The surface our binder covered was a patch of strands and loops, rich in aromatic and other hydrophobic side chains, on a bacterial transcriptional regulator. The binder was a nanobody.

The target sequence: MSSTLEYIEFICNQIDEEWHPSYRKMFGDYFVYIRNKPIILVCDDVAYVKKLPCIASLMKDAESDIPFQGANEWYILDIEDRALVDEVVSALEKVSTVPLKRKRKKTP

The starting nanobody: QLQLVESGGGLVQAGGSMRLSCAASGTSSLDMMGWHRQAPGKQRELVAKIAGDLPIYDDSVKGRFTISRDNTKNTVYLQMNSLKVEDTAVYYCAALDLKRNIPPYWGQGTQVTVSS

Predicted structure:
């Protein structure tokens, strides 16, 4: 089970450059970062975002699934809907933090 | 303050076996743990991961390597059998904690060298 680099690059292209989208590979899949905050999890070429109250109204019609065994359900994000993506990313970025509060090692 | 500490690397002859361990300190549970490796001049690549109770292997190690997890110790193990020279790499433990919404945690790496 894995995600393709082609799909990750497509996802990043659906996000306005003002958000500074970037990605990191992990376990054969990817996390997409928005202004250096990990916002979108991409597993098996499916984009997921956390089920947080701030996006519940935006995501009222979205399907939900587990990204991998043992995880909680996340919303499946329709990355082809650029307006929805922008609104969801905006809302999630506001409540997310840059991961600088804990010790961590560099990642390639 | 989550930290990952690998142990068990070293030098082994081809055909031999080695067991790697990785302990996660500072948390009660992790959503995924696993191992990547990086040979000189190559990109870091997935070796094996365990999601919940489900082990998943790269095809190059399937049947030779076994990943297992002790949730009471937050420790993941990689049993490597029938080692080949091409298994030579730095092996990195990795873990993912989706509850904290932060990047995956990586260990410092442990060298595994397989001699012919």

Every structure and every gain or loss of binding here was computed, and none was checked by experiment. Residues are numbered sequentially along each chain, not by an antibody scheme. Each mutant was made from the best design so far, the parent, and compared with it.

The verdict on A94I, in CDR3, was reduced predicted binding. Alanine had rested against the target's F27, and isoleucine reached both F27 and its neighbor M26. The added contact did not pay, perhaps because a branched side chain crowded this spot, and alanine stayed.

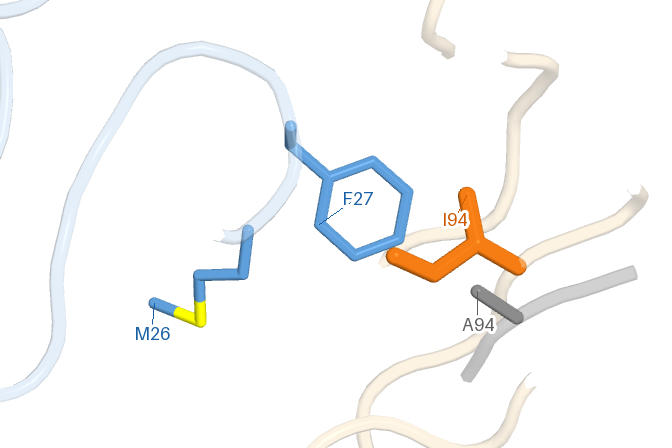
A94I, with the old side chain in gray, the new one in orange, and target residues M26 and F27 in blue. These views use one predicted model apiece and draw its polar contacts as dashes; a bond that most other predictions lack is treated as absent in the text.

If M33T in CDR1 and G52E in CDR2 were made together, the prediction went, the nanobody would bind far worse. Its M33 had only grazed target F27, while its G52 shared a backbone hydrogen bond with target Q69. The mutant could not be placed reliably, so there were no new contacts to explain the loss, and it was dropped.

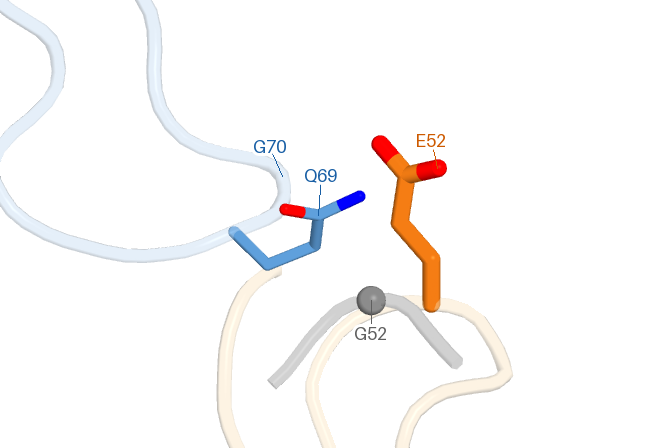
G52E beside target residues Q69 and G70.

The CDR3 mutant with R100G and P103D was predicted to bind far better. Arginine had sat near the target's R102, positive against positive. Glycine removed that pairing and made a backbone hydrogen bond to target K50. At binder position 103, proline had leaned on target P99, whereas aspartate only brushed T97.

The nanobody also shifted. Its I102 settled against target F31, P38 and I39, while its D31 and L96 left target F68 and its G52 lost the bond to Q69. Relief of repulsion and a more flexible loop may have allowed this, though neither mutation was tested alone. This mutant became the parent.

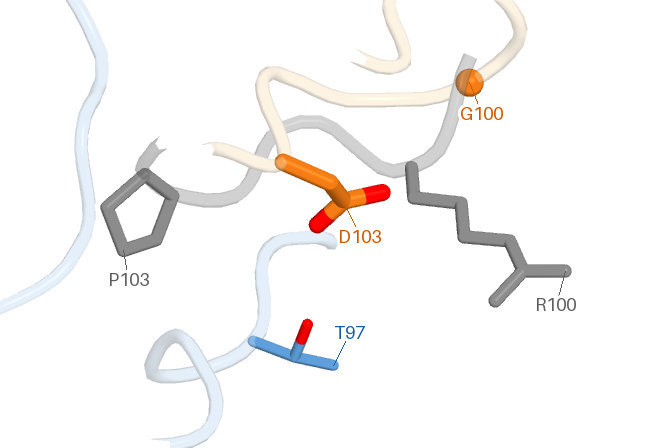
R100G and P103D near target T97, with the old binder laid onto the new pose.

L98G with G100E was flagged as probably far looser than that parent in the model. Binder position 98 kept its backbone bond to target K50 but lost leucine's contacts with F68 and W74. Glutamate at 100 lost glycine's bond to K50 and found no lasting partner, and the pose moved. Either loss could have mattered, and neither mutation was kept.

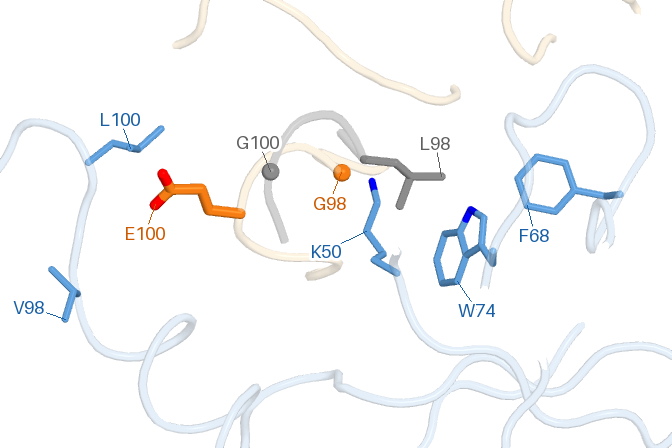
L98G and G100E with target K50, F68 and W74.

For A95V with L96R, the computed verdict was greatly reduced binding. Binder position 95 stayed at the fringe of target M26 and F27. Arginine at 96 kept leucine's contacts with target F27 and F31, traded M26 for F68, and formed a salt bridge with D29 as the pose shifted. The bridge may not have repaid the cost of putting a charge among aromatic rings. The parent stood.

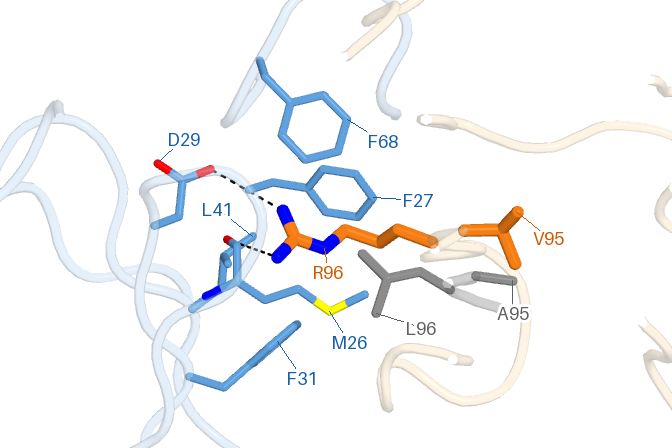
A95V and L96R with target M26, F27, D29, F31 and F68.

With M32F and L54Y, the nanobody was expected to bind far worse. Binder position 32 still touched target F27 and F68, and position 54 still touched Q69. The contacts alone did not explain the result, and both rings were discarded.

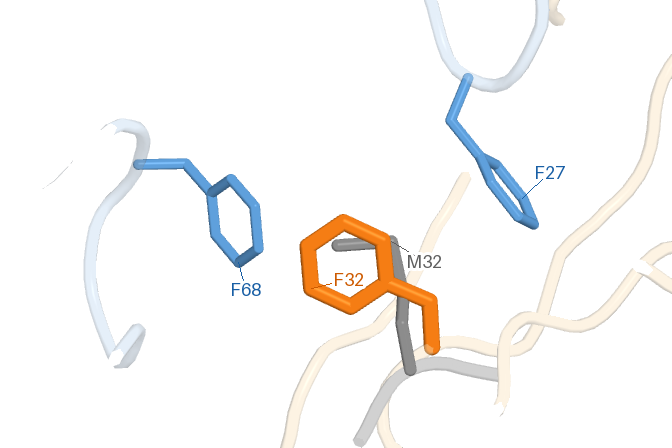
M32F beside target F27 and F68.

The mutant carrying G34M and N101T probably bound far worse, by the prediction. The binder's G34 had lain just within reach of target F27, and its N101 had hydrogen-bonded to target S96 and the backbone of V95. No dependable pose emerged, so this pair alone could not show which mutation was responsible. It was set aside.

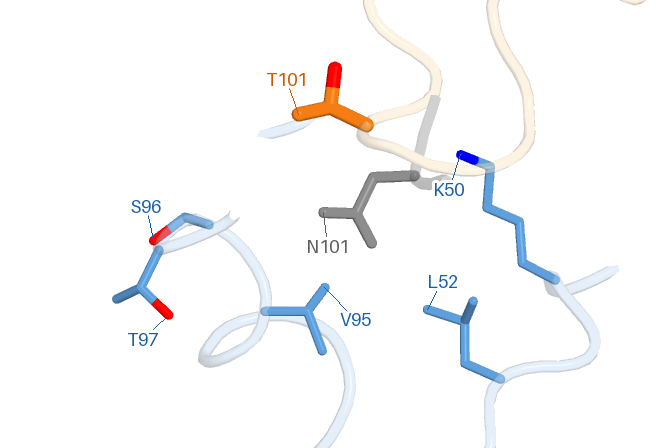
N101T with target K50, L52, V95, S96 and T97.

The calculation flagged K99E with I102W as probably much looser. Lysine had scarcely met target K50, and glutamate found a hydrogen bond to N72. Tryptophan kept isoleucine's hydrophobic partners on the target, lost K50, and added I40 and L41. But the nanobody moved, and its P104 came off target P38. The large ring may have displaced the loop, or the charge reversal may have hurt. Neither was retained.

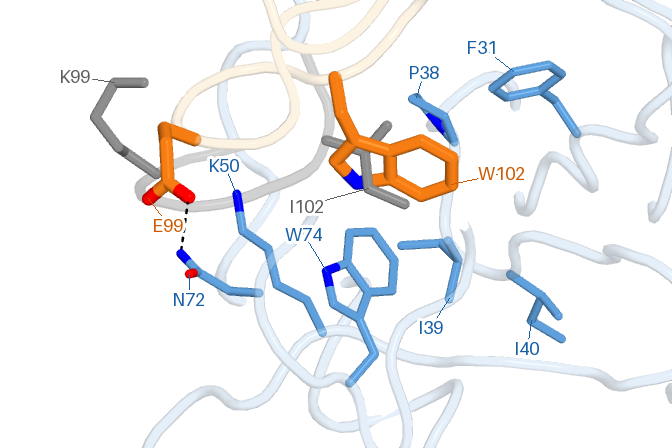
K99E and I102W with target F31, P38, I39, N72 and W74.

The verdict on M32I with D103S was improved predicted binding. Isoleucine lay against target F27 and F68, as methionine had, and serine gave up aspartate's faint touch on target T97. A stiffer hydrophobic side chain or the removal of a charge might have helped, but the contacts did not settle it. Both mutations entered the new parent.

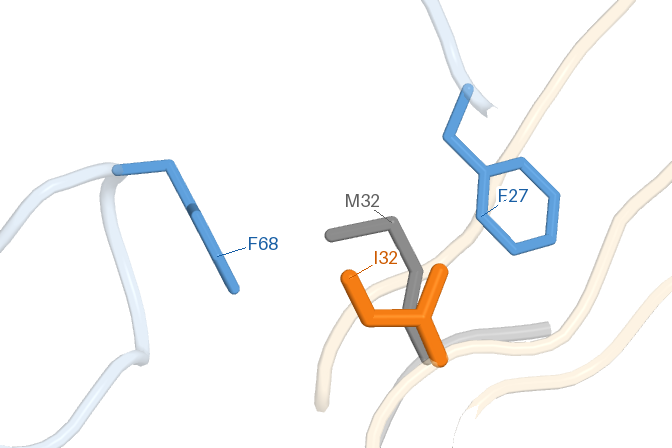
M32I beside target F27 and F68.

If I32S and L98Q were made, modelled binding became far worse. Serine held target F27 but lost F68, while glutamine held F68 but lost W74 and the backbone bond to K50. In the shifted pose, the binder's K49 and G100 lost their hydrogen bonds, and its R44 approached the target's like-charged R24. Polar side chains seemed poor substitutes beside these aromatic rings, and the parent remained.

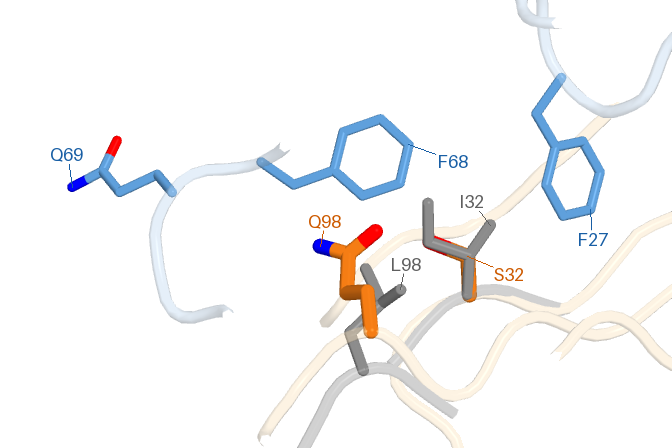
I32S and L98Q with target F27, F68 and Q69, the old binder laid onto the new pose.

The N101T single mutant was predicted to bind better. Asparagine had hydrogen-bonded to the backbone of target V95 and rested on S96. Threonine gave up the bond and nestled against both, suggesting that a close fit was worth more here. It was carried forward, and it pointed to G34M as the likely problem in the earlier pair.

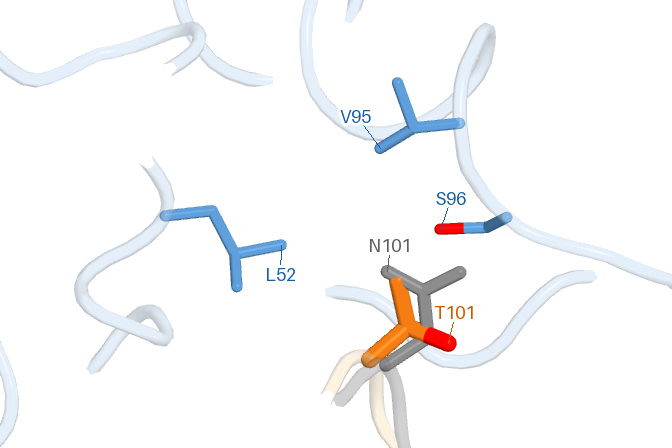
N101T with target L52, V95 and S96.

G34I with L98D was flagged as probably far looser in the prediction. The binder's G34 had skimmed target F27, and its L98 had engaged K50 and W74. The mutant had no trustworthy placement. Bulk at 34 and a charge beside the target's tryptophan were both plausible causes, and both mutations were left behind.

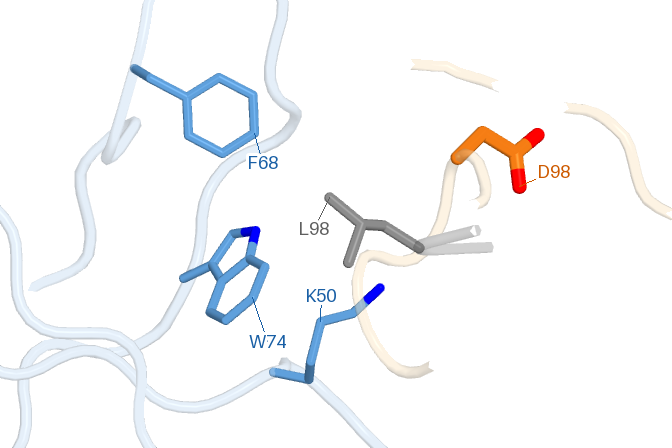
L98D with target K50, F68 and W74, the mutant laid onto the earlier design's pose.

On T101M with Y105I, the computed verdict was sharply reduced binding. Methionine kept threonine's contact with target S96 but lost V95, and binder position 105 remained marginal to target M26. Elsewhere, the binder's L96 left target M26 and its P104 left P99, hinting at a disturbance across CDR3. The parent was unchanged.

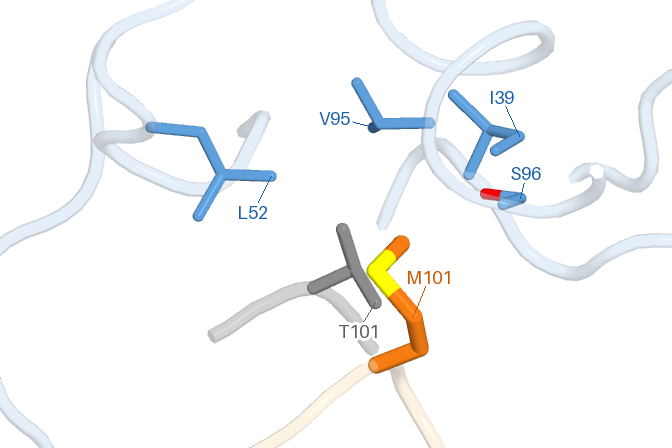
T101M with target I39, L52, V95 and S96.

Given G100Y alone, the nanobody was expected to bind worse. Glycine's backbone bond to target K50 disappeared, and tyrosine offered only glancing contact with K50 and L52. Glycine may permit a backbone shape that this bond requires, and it kept its place.

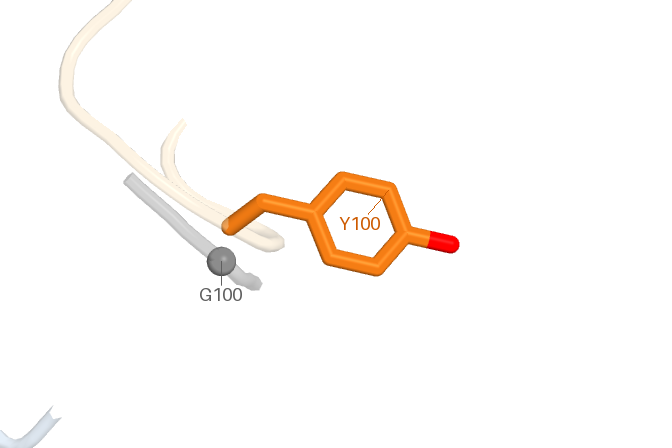
G100Y, with no target residue close enough to be drawn.

The mutant combining G100Y with T101G probably bound worse than the parent, as modelled. Tyrosine again lost the bond to target K50, and glycine at 101 let go of target V95 and S96. The binder's K49 gained a salt bridge with target D29, but its I102 left K50 and its P104 left P99. A glycine next door apparently could not stand in for the one at 100, and the pair was dropped.

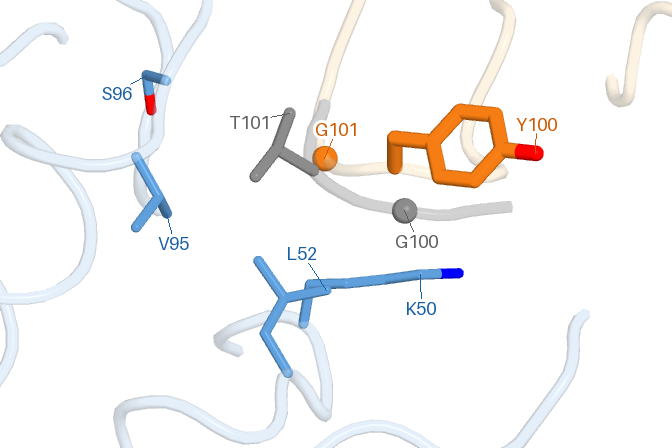
G100Y and T101G with target K50, L52, V95 and S96.

L54Y was flagged as probably indistinguishable from the parent in predicted binding. Tyrosine kept leucine's contact with target Q69 and added G70 without evident benefit, so leucine stayed. That tolerance suggested M32F had been the costly half of the earlier aromatic pair, although the parent had since changed.

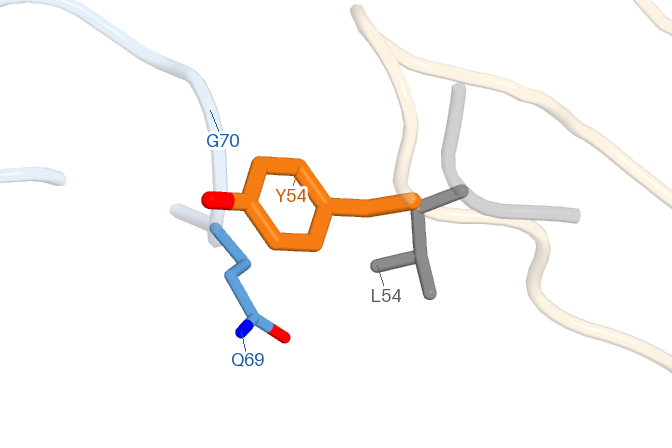
L54Y beside target Q69 and G70.

The verdict on A94I with G100Q was much weaker predicted binding. Isoleucine touched target F27 as alanine had, but the binder's H36 no longer lay against that ring and its L96 left M26. Glutamine lost glycine's bond to target K50. Both effects fitted the earlier signs that these positions favored small residues, and neither mutation survived.

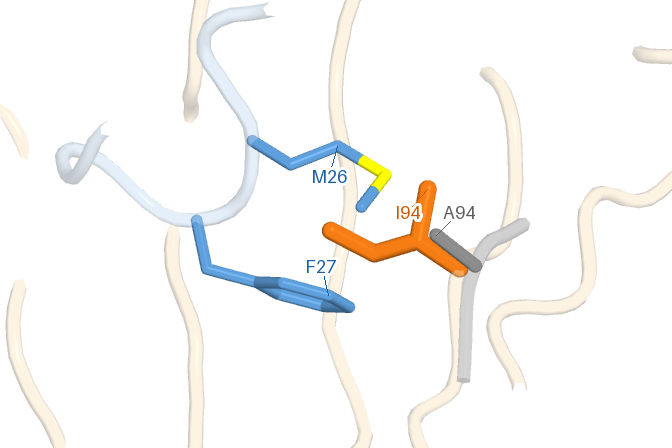
A94I beside target M26 and F27.

If A95T and K99D were made, the model had the nanobody binding far worse. Before and after, binder position 95 only skirted target M26 and F27, and position 99 only skirted K50. The binder's L96 did lose target M26, but the contacts explained little of so large a drop. The parent stood.

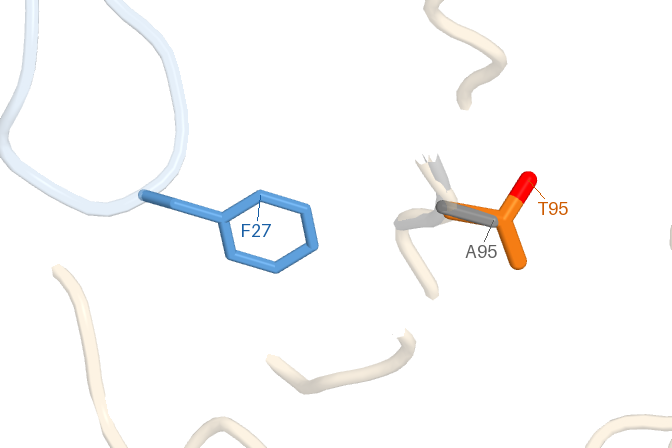
A95T near target F27, with the old binder laid onto the new pose.

The mutant with G34S and I102R probably bound far worse, according to the computation. The binder's G34 had bordered target F27, and its I102 had sat among F31, P38, I39, K50 and W74. No reliable pose was found. Arginine would seem ill suited to a hydrophobic patch beside a lysine, but every mutant that replaced G34 also lacked a reliable pose, so the cause stayed open. It was not kept.

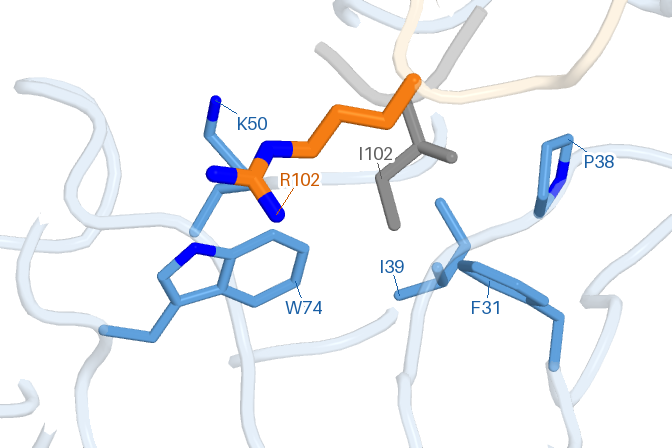
I102R with target F31, P38, I39, K50 and W74, the mutant laid onto the earlier design's pose.

The best design overall therefore carried M32I, R100G, N101T and P103S. It had a confidently modelled interface and was predicted to bind far better than the starting nanobody.

Its sequence: QLQLVESGGGLVQAGGSMRLSCAASGTSSLDIMGWHRQAPGKQRELVAKIAGDLPIYDDSVKGRFTISRDNTKNTVYLQMNSLKVEDTAVYYCAALDLKGTISPYWGQGTQVTVSS

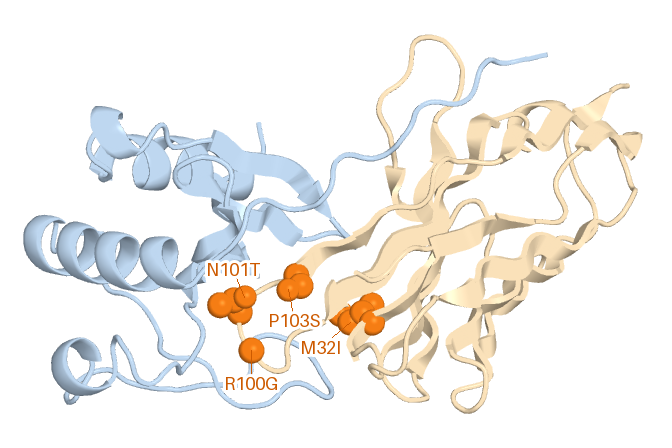
The final complex, with the target in pale blue, the binder in pale orange, and side chains that differ from the start as orange spheres.

So what did this target want? The predictions favored a snug, mostly hydrophobic cradle for its F27, built from the binder's I32, H36, L46, K49, A94 and L96, with H36 and K49 also hydrogen-bonding to the F27 backbone. They favored medium-sized aliphatic side chains at binder positions 32 and 96, alanine at 94 and, apparently, glycine at 34.

Along CDR3, they favored leucine at 98 against target W74, isoleucine at 102 on the patch around target F31, P38 and I39, and threonine at 101 against target V95 and S96. The backbones of the binder's L98 and G100 held target K50, while its P104 and W106 covered target M26. Binder position 103 needed no steady contact, and 54 accepted leucine or tyrosine.

The predictions disfavored bulk at binder positions 94 and 100 and, on the less certain evidence of paired mutations, large rings at 32 or 102, acidic residues at 99, and polar or charged replacements for the hydrophobic anchors. Extra contacts alone did not ensure better predicted binding, since several mutants gained a partner at one position while their neighbors lost theirs.